Replacements in a minibinder against a P-II family nitrogen regulator

The target was a P-II family nitrogen regulator from Methanobacteriales.

Target sequence: MKVHLRVFVEVENLGRVMNILADEGVTGFYIVEYKGVSPTEWRGFSIKEDPESAISLIHDYARDAVLVCSVVDEELVEPIVARFSRELGDEKYTIIEIPIRRIIVNSPPE

Starting binder sequence: NEMTEELKEAREILKDISIRAAKKLAEEEPDNPNRLYIFPFPLEDEGELDLFVITVDADGEVEAEVFVVQ

Here is the predicted structure of the unmutated complex.
């Protein structure tokens, strides 16, 4: 079964992420640049009582980041996650696995 | 999936916060025609994450979406 894997990482770690994916047998991925914050930077704020502090935090801490996206075989996910834990355990990253209900590929004859 | 009234209110507040923060950031990079901002917010339950995805196009038009990840 295939899943959509989304990896959020600071731009400095893109090369390490690509190496992990390649080593674990991922054959294709694409990259999207964005600015954002990590989930851990939300700690300690009450969005109802102090929304202006949350806005200021996002504005002050937003960083250039990369979203690496790939469709991979489900059995590759745990080895990939284990590599991230071992090799980037002290780095900020987020990995989202999205189940794919259906993939439709149109391959017109030549 | 059932959603409490408090959770709905929190998402609306977070969406407003995300849009306002993205607009501030977009003003600092006016030459970027495809400004993309992603602000994850962990829910009180561990393992759930709301992703607020904000885009600002070349004309300054703002789009906002929420993706709930479990």
């Amino acid at each position: 079964m295939k899943v959509h894997l989304r990896v959020f990482v600071e731009v400095e770690n893109l090369g390490r992420v690509m190496n992990i994916l390649a080593d674990e047998g991922v054959t294709g991925f694409y990259i999207v640049e964005y600015k954002g914050v990590s989930p851990t930077e939300w700690r300690g704020f009450s969005i109802k009582e102090d929304p202006e502090s949350a806005i200021s935090l996002i504005h002050d801490y937003a960083r250039d980041a990369v979203l690496v996206c790939s469709v991979v075989d489900e059995e590759l996910v745990e080895p990939i996650v284990a590599r991230f834990s071992r090799e980037l355990g002290d780095e900020k990253y987020t990995i989202i696995e999205i189940p794919i209900r259906r993939i439709i590929v149109n391959s017109p004859p030549e | 999936n059932e959603m409490t009234e408090e959770l709905k209110e929190a998402r609306e507040i977070l969406k407003d916060i995300s849009i306002r923060a993205a607009k501030k950031l977009a003003e600092e990079e006016p030459d970027n025609p495809n400004r993309l901002y992603i602000f994850p917010f962990p829910l009180e339950d561990e393992g759930e994450l709301d992703l607020f995805v904000i885009t600002v196009d070349a004309d300054g038009e703002v789009e906002a979406e929420v993706f709930v990840v479990q």

All structures were modeled, and the effects on binding were estimated from them without any experimental test.

1. The binder replacements E29->D and P40->M raised predicted affinity over the starting design. Loop residue D29 formed a salt bridge with target K35, despite lying near the like charge of target D64. In the first strand, P40 had contacted target V37, P39 and W42. M40 packed against target F8, S38, P39 and T94 and paired its backbone with target V37, as binder I38 now did too. Methionine offers a backbone NH that proline lacks, which may have improved strand pairing, although neither replacement was tested alone. This variant became the reference, the best design so far and the basis for further replacements.

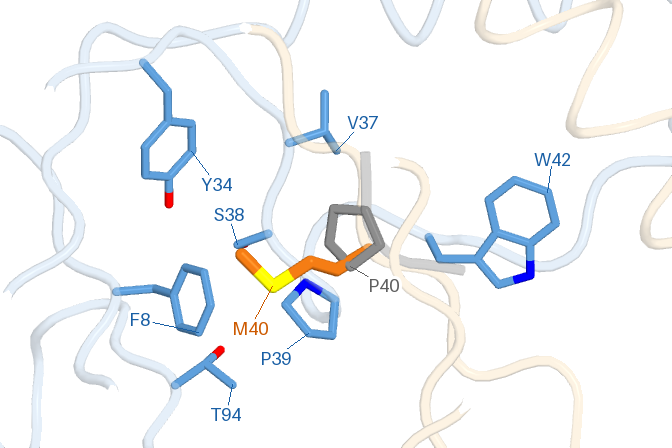
P40->M, with the old side chain in gray, the new one in orange, and target residues including F8, V37, P39 and T94 in blue. In every panel, a dashed line is a polar contact in that particular model; only those that persist from model to model count as bonds in the text.

2. Predicted affinity fell with R20->I, F39->L and L51->V, and the reference was kept. In the helix, I20 still touched target I55 but could not reproduce the arginine's salt bridge to target E52. In the second strand, L51 had packed against target F8 and I96, whereas the shorter V51 only grazed I96. L39 kept the phenylalanine's partners, making the other replacements the more evident liabilities.

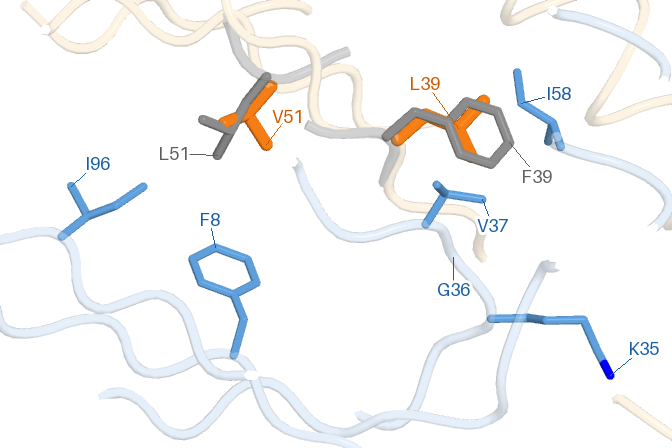
F39->L and L51->V among target F8, G36, V37, I58 and I96.

3. The combination of K24->I, L25->F and V53->D was strongly disfavored by the calculation. Helix residues K24 and L25 had both rested on target H59, with L25 also reaching target K35 and A62, while binder V53 had no stable contact. The variant could not be placed reliably on the target, so the cause was unresolved.

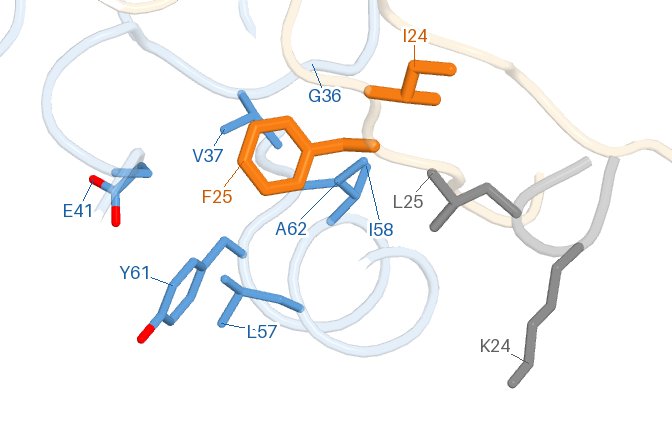
L25->F and K24->I, overlaid on the reference pose near target V37, I58, Y61 and A62.

4. With N32->I and F39->Y, predicted affinity fell sharply. Y39 retained the strand's packing on target G36, V37 and I58, and I32 gave up only a marginal loop contact with target K35. Elsewhere, binder D29 lost its salt bridge to target K35, and binder L25 left target A62. Burying a tyrosine hydroxyl in a nonpolar site may have been costly, but the loop replacement could also have contributed.

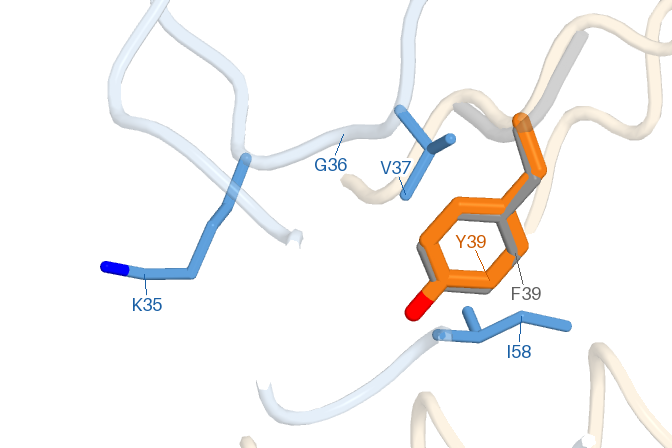
F39->Y beside target K35, G36, V37 and I58.

5. The calculation strongly disfavored A21->L with N34->D and gave no dependable binding arrangement. The small A21 had held the helix close to target I58, where leucine may not have fitted. Loop residue N34 had formed a hydrogen bond with the backbone of target E33, and aspartate lacks its side-chain donor.

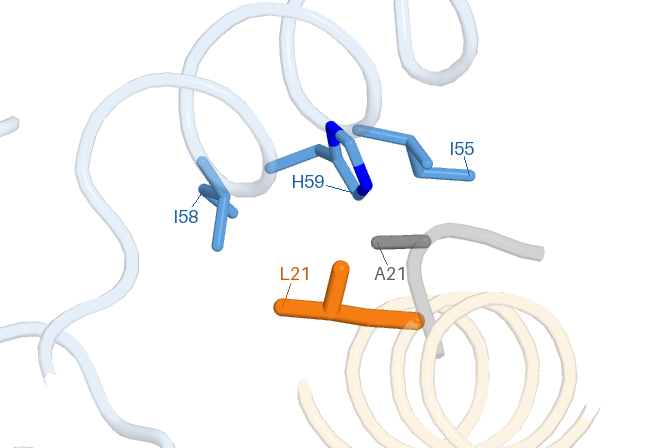
A21->L next to target I55, I58 and H59.

6. The helix replacements I13->V and L14->V left predicted affinity essentially unchanged and were not adopted. I13 had packed against target I47 and K48, and L14 against target W42 and I47. Neither valine maintained a contact, suggesting that this stretch of helix packing contributed little.

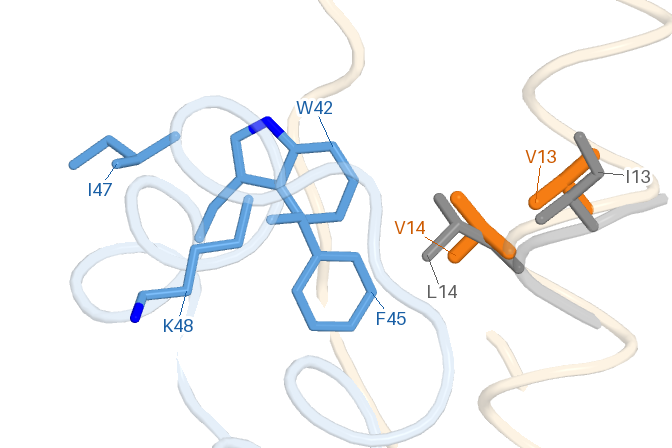
L14->V and I13->V with target W42, F45, I47 and K48.

7. A large fall in predicted affinity followed A10->P and A21->N, and the complex was not modeled with confidence. A10 had only brushed target I47, but proline could have disrupted the helix itself. Asparagine brought a larger, polar group to the position facing target I58, so a need for a small residue there would fit both this trial and trial 5.

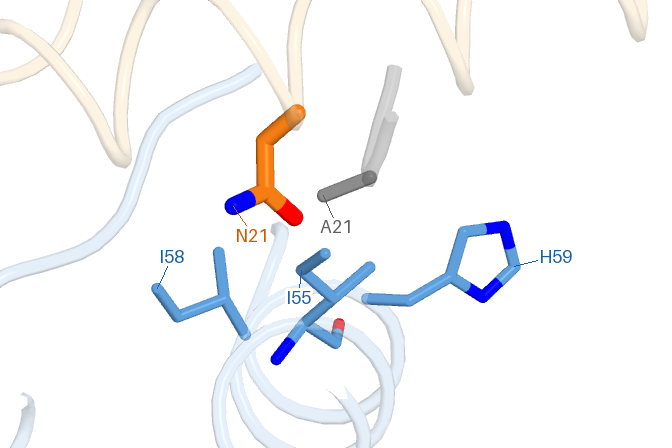
A21->N near target I55, I58 and H59.

8. L25->Q together with N34->A was strongly disfavored by the calculation, leaving the binder's placement uncertain. Glutamine made the helix position facing target K35, H59 and A62 more polar, while alanine removed the amide that had bonded to the backbone of target E33. Either change could have accounted for the result.

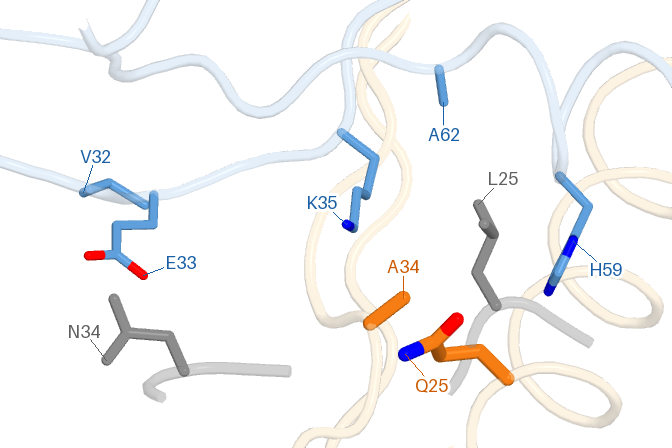
L25->Q and N34->A with target E33, K35, H59 and A62.

9. Predicted affinity fell steeply with E9->F and F39->Y, and no reliable complex emerged. Phenylalanine could not preserve the salt bridge from helix residue E9 to target K48. Tyrosine at binder position 39 had now appeared in two poor variants, consistent with an unwelcome hydroxyl near target V37 and I58, though it was not isolated in either.

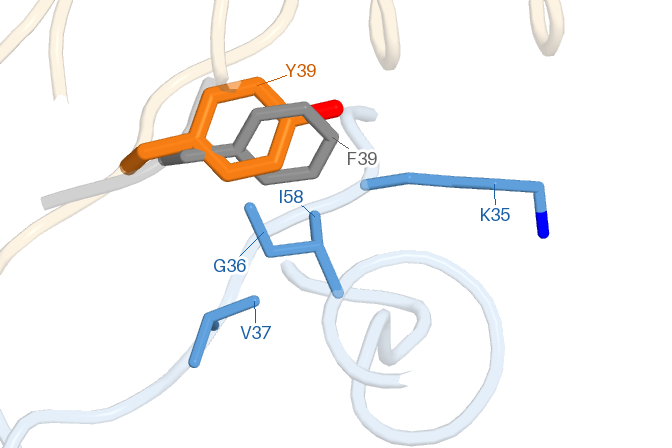
F39->Y with target K35, G36, V37 and I58.

10. The pair E28->Q and F41->Y greatly lowered predicted affinity. Helix residue E28 had packed against and hydrogen-bonded to target H59, and strand residue F41 had lain against target W42 and I58. A neutral amide may have partnered the histidine less well, or the added hydroxyl may have disturbed nonpolar packing. The modeled complex was too uncertain to distinguish these possibilities.

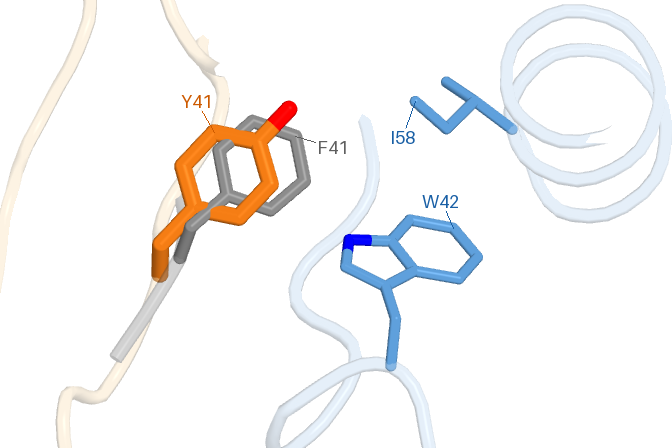
F41->Y beside target W42 and I58.

11. L14->F and I38->L were strongly disfavored by the calculation, which found no trustworthy placement. Binder I38 had packed on target F8 and Y34 while pairing its backbone with target K35 and V37. Its beta-branched side chain may have suited this strand better than leucine. Alternatively, the bulkier F14 may have crowded target W42 and I47.

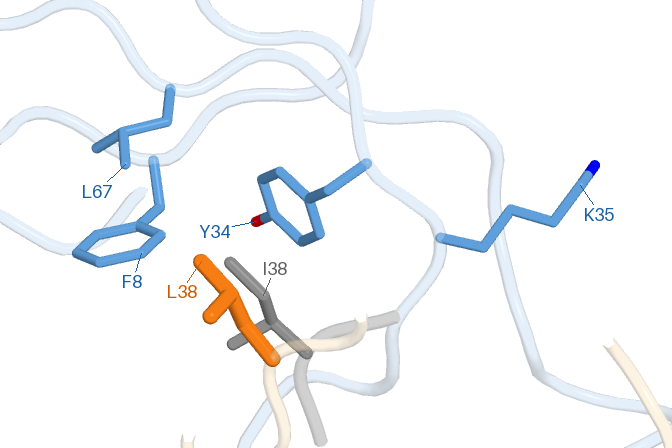
I38->L among target F8, Y34, K35 and L67.

12. Predicted affinity rose with L43->V and D45->E, and both entered the reference. Neither loop position held a persistent target contact before or after. Elsewhere, binder R35 gained a salt bridge to target D64 and packed against target K35 despite their like charges, while binder D29 lost its hold on that lysine and binder L14 left target W42. Any benefit appeared indirect, and the contacts did not establish its source.

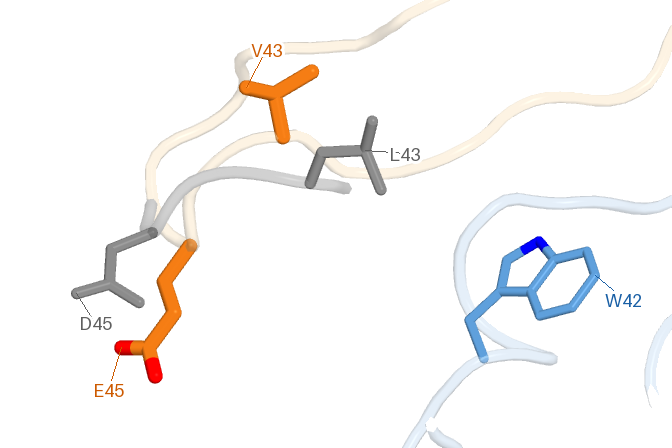
L43->V and D45->E with target W42.

13. The calculation disfavored L25->F with F52->L relative to the new reference. F25 kept the leucine's partners and added target I58, but binder L51 lost its packing on target I96. Second-strand position 52 had no regular target contact in either form, so its replacement may have affected the binder's own fold. Broader contact at one position did not ensure an overall gain.

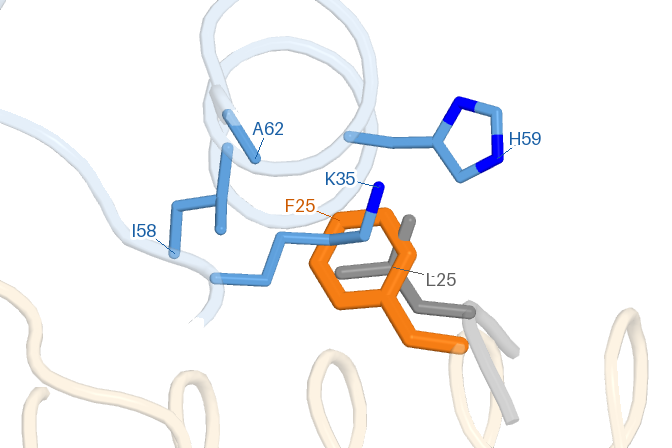
L25->F near target K35, I58, H59 and A62.

14. K24->I, V53->D and Q70->N were together favored by the calculation and carried forward into the reference. I24 packed on target H59 as the lysine had, binder positions 53 and 70 remained without lasting contacts, and binder L25 lost target K35 and A62. These contacts did not explain the gain. The contrast with trial 3 cast suspicion on L25->F, although the two variants also differed at binder positions 43, 45 and 70.

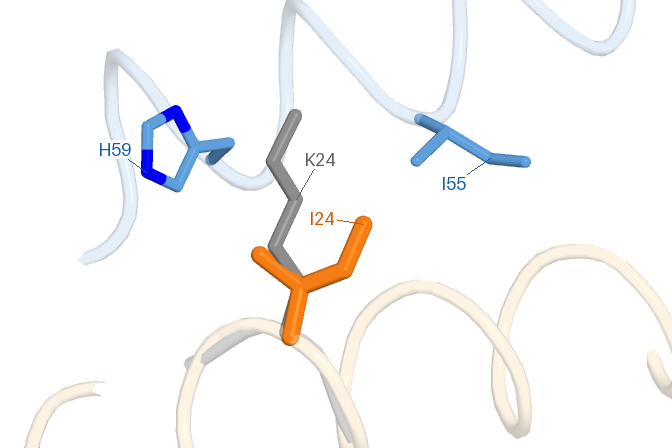
K24->I beside target I55 and H59.

15. With L25->F and L51->T, predicted affinity fell far below that of the reference, and the binding arrangement was unresolved. L25 had rested on target H59, and L51 on target F8 and I96. The shorter, more polar threonine was probably a poor match for the latter hydrophobic patch, but its effect could not be separated from that of the phenylalanine.

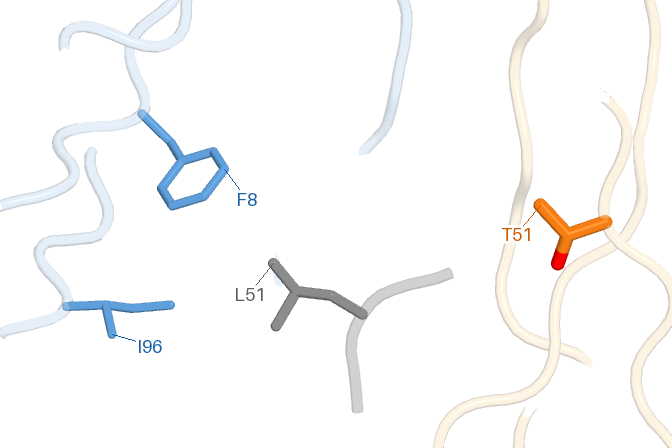
L51->T, overlaid on the reference pose near target F8 and I96.

16. The helix replacements K15->E and L25->F also produced a large fall in predicted affinity, with no credible model of the complex. K15 had not consistently touched the target, which pointed toward the added bulk beside target H59. An effect of the charge reversal on the helix itself remained possible.

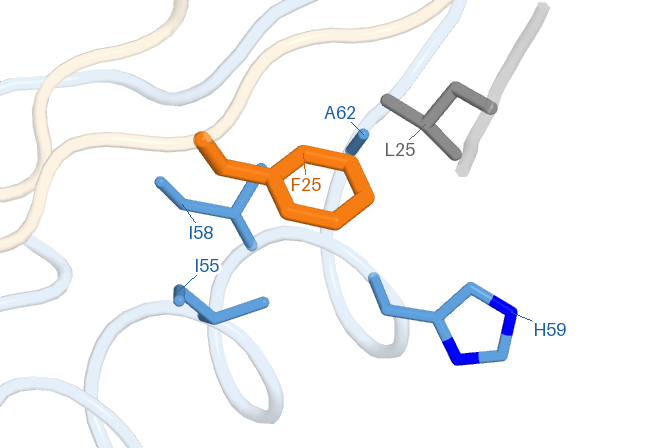
L25->F, overlaid on the reference pose with target I55, I58, H59 and A62.

17. The calculation strongly disfavored P42->L with L49->P. L42 kept target P39 but lost the proline's packing against target W42, and P49 no longer reached target P39. Binder L36 and L51 also lost target Y34 and F8, respectively. Proline may have distorted the second strand, and new contacts, including a salt bridge from binder D53 to target R6, did not compensate.

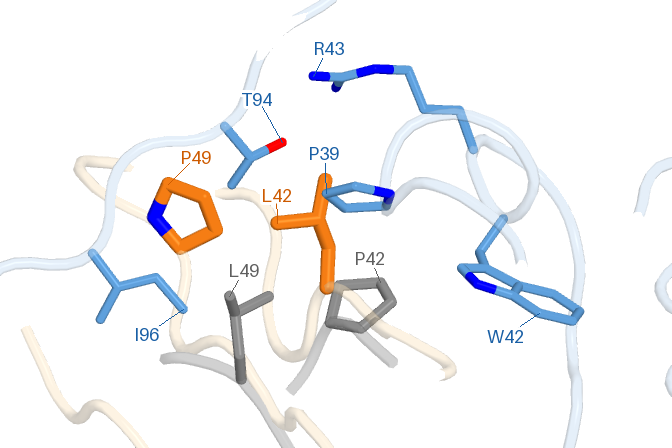
P42->L and L49->P among target P39, W42, R43, T94 and I96.

18. Predicted affinity fell with L25->F, D29->E and L51->T. F25 extended its packing from target H59 to target K35, I58 and A62, but T51 lost target F8 and scarcely reached target I96. E29 formed a salt bridge with target K35 that D29 lacked in the reference. This variant differed from that of trial 15 only by D29->E, so glutamate softened the loss in this background, plausibly through its longer reach.

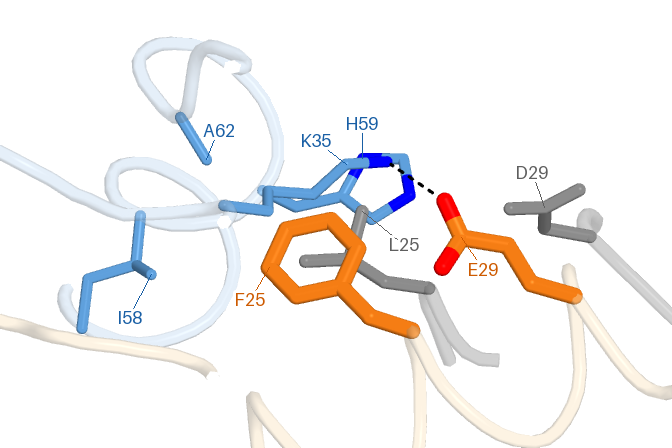
L25->F and D29->E with target K35, I58, H59 and A62.

19. I13->Q combined with M40->L was strongly disfavored by the calculation, and the binder could not be positioned reliably. I13 had contacted only target K48, and its position had tolerated valine in trial 6. Suspicion therefore fell mainly on M40, whose flexible, unbranched chain may have fitted among target F8, S38, P39 and T94 better than leucine could.

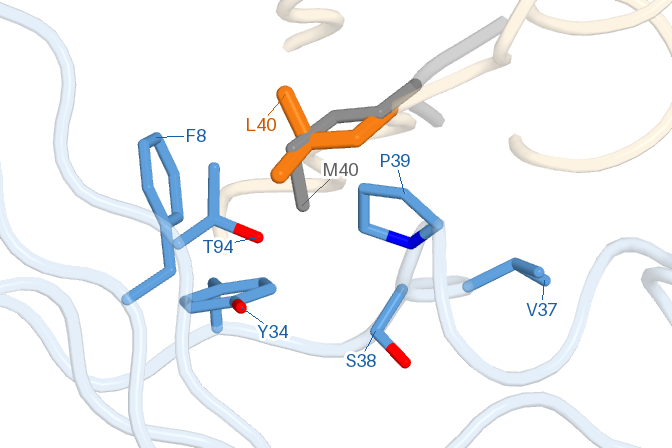
M40->L among target F8, V37, S38, P39 and T94.

The best design overall was that of trial 14, which carried E29->D, P40->M, L43->V, D45->E, K24->I, V53->D and Q70->N. Its predicted affinity was far above that of the starting design, and its interface was modeled with confidence.

Final binder sequence: NEMTEELKEAREILKDISIRAAKILAEEDPDNPNRLYIFMFPVEEEGELDLFDITVDADGEVEAEVFVVN

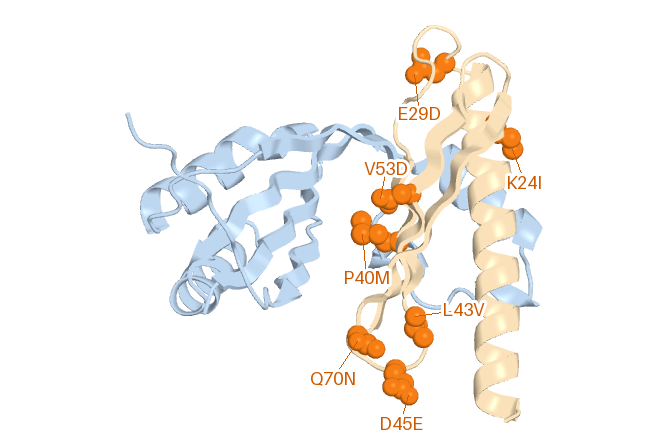
The final complex, with the target in pale blue, the binder in pale orange, and side chains that differ from the start as orange spheres.

The predictions favored a binder whose residues 36 to 40 paired through their backbone with target K35 and V37, supported by hydrophobic side chains. Binder I38 covered target F8 and Y34, binder F39 met target V37 and I58, and a flexible M40 reached target F8 and T94. Binder F41 and P42 lay against target W42, binder L49 against target P39, and binder L51 against target F8 and I96. Along the helix, the favored design offered a small A21 to target I58, a positive R20 to target E52, and aliphatic I24 and L25 with a hydrogen-bonding E28 to target H59. Binder positions 13 and 14 tolerated smaller side chains.

Because replacements were made in groups, most single-position preferences remained inferences. Within that limit, the predictions favored avoiding larger residues at binder position 21, phenylalanine or glutamine at 25, loss of the asparagine at 34, leucine at 38 or 40, hydroxyl groups at 39 or 41, shorter side chains at 51, and new prolines within the helix or strands.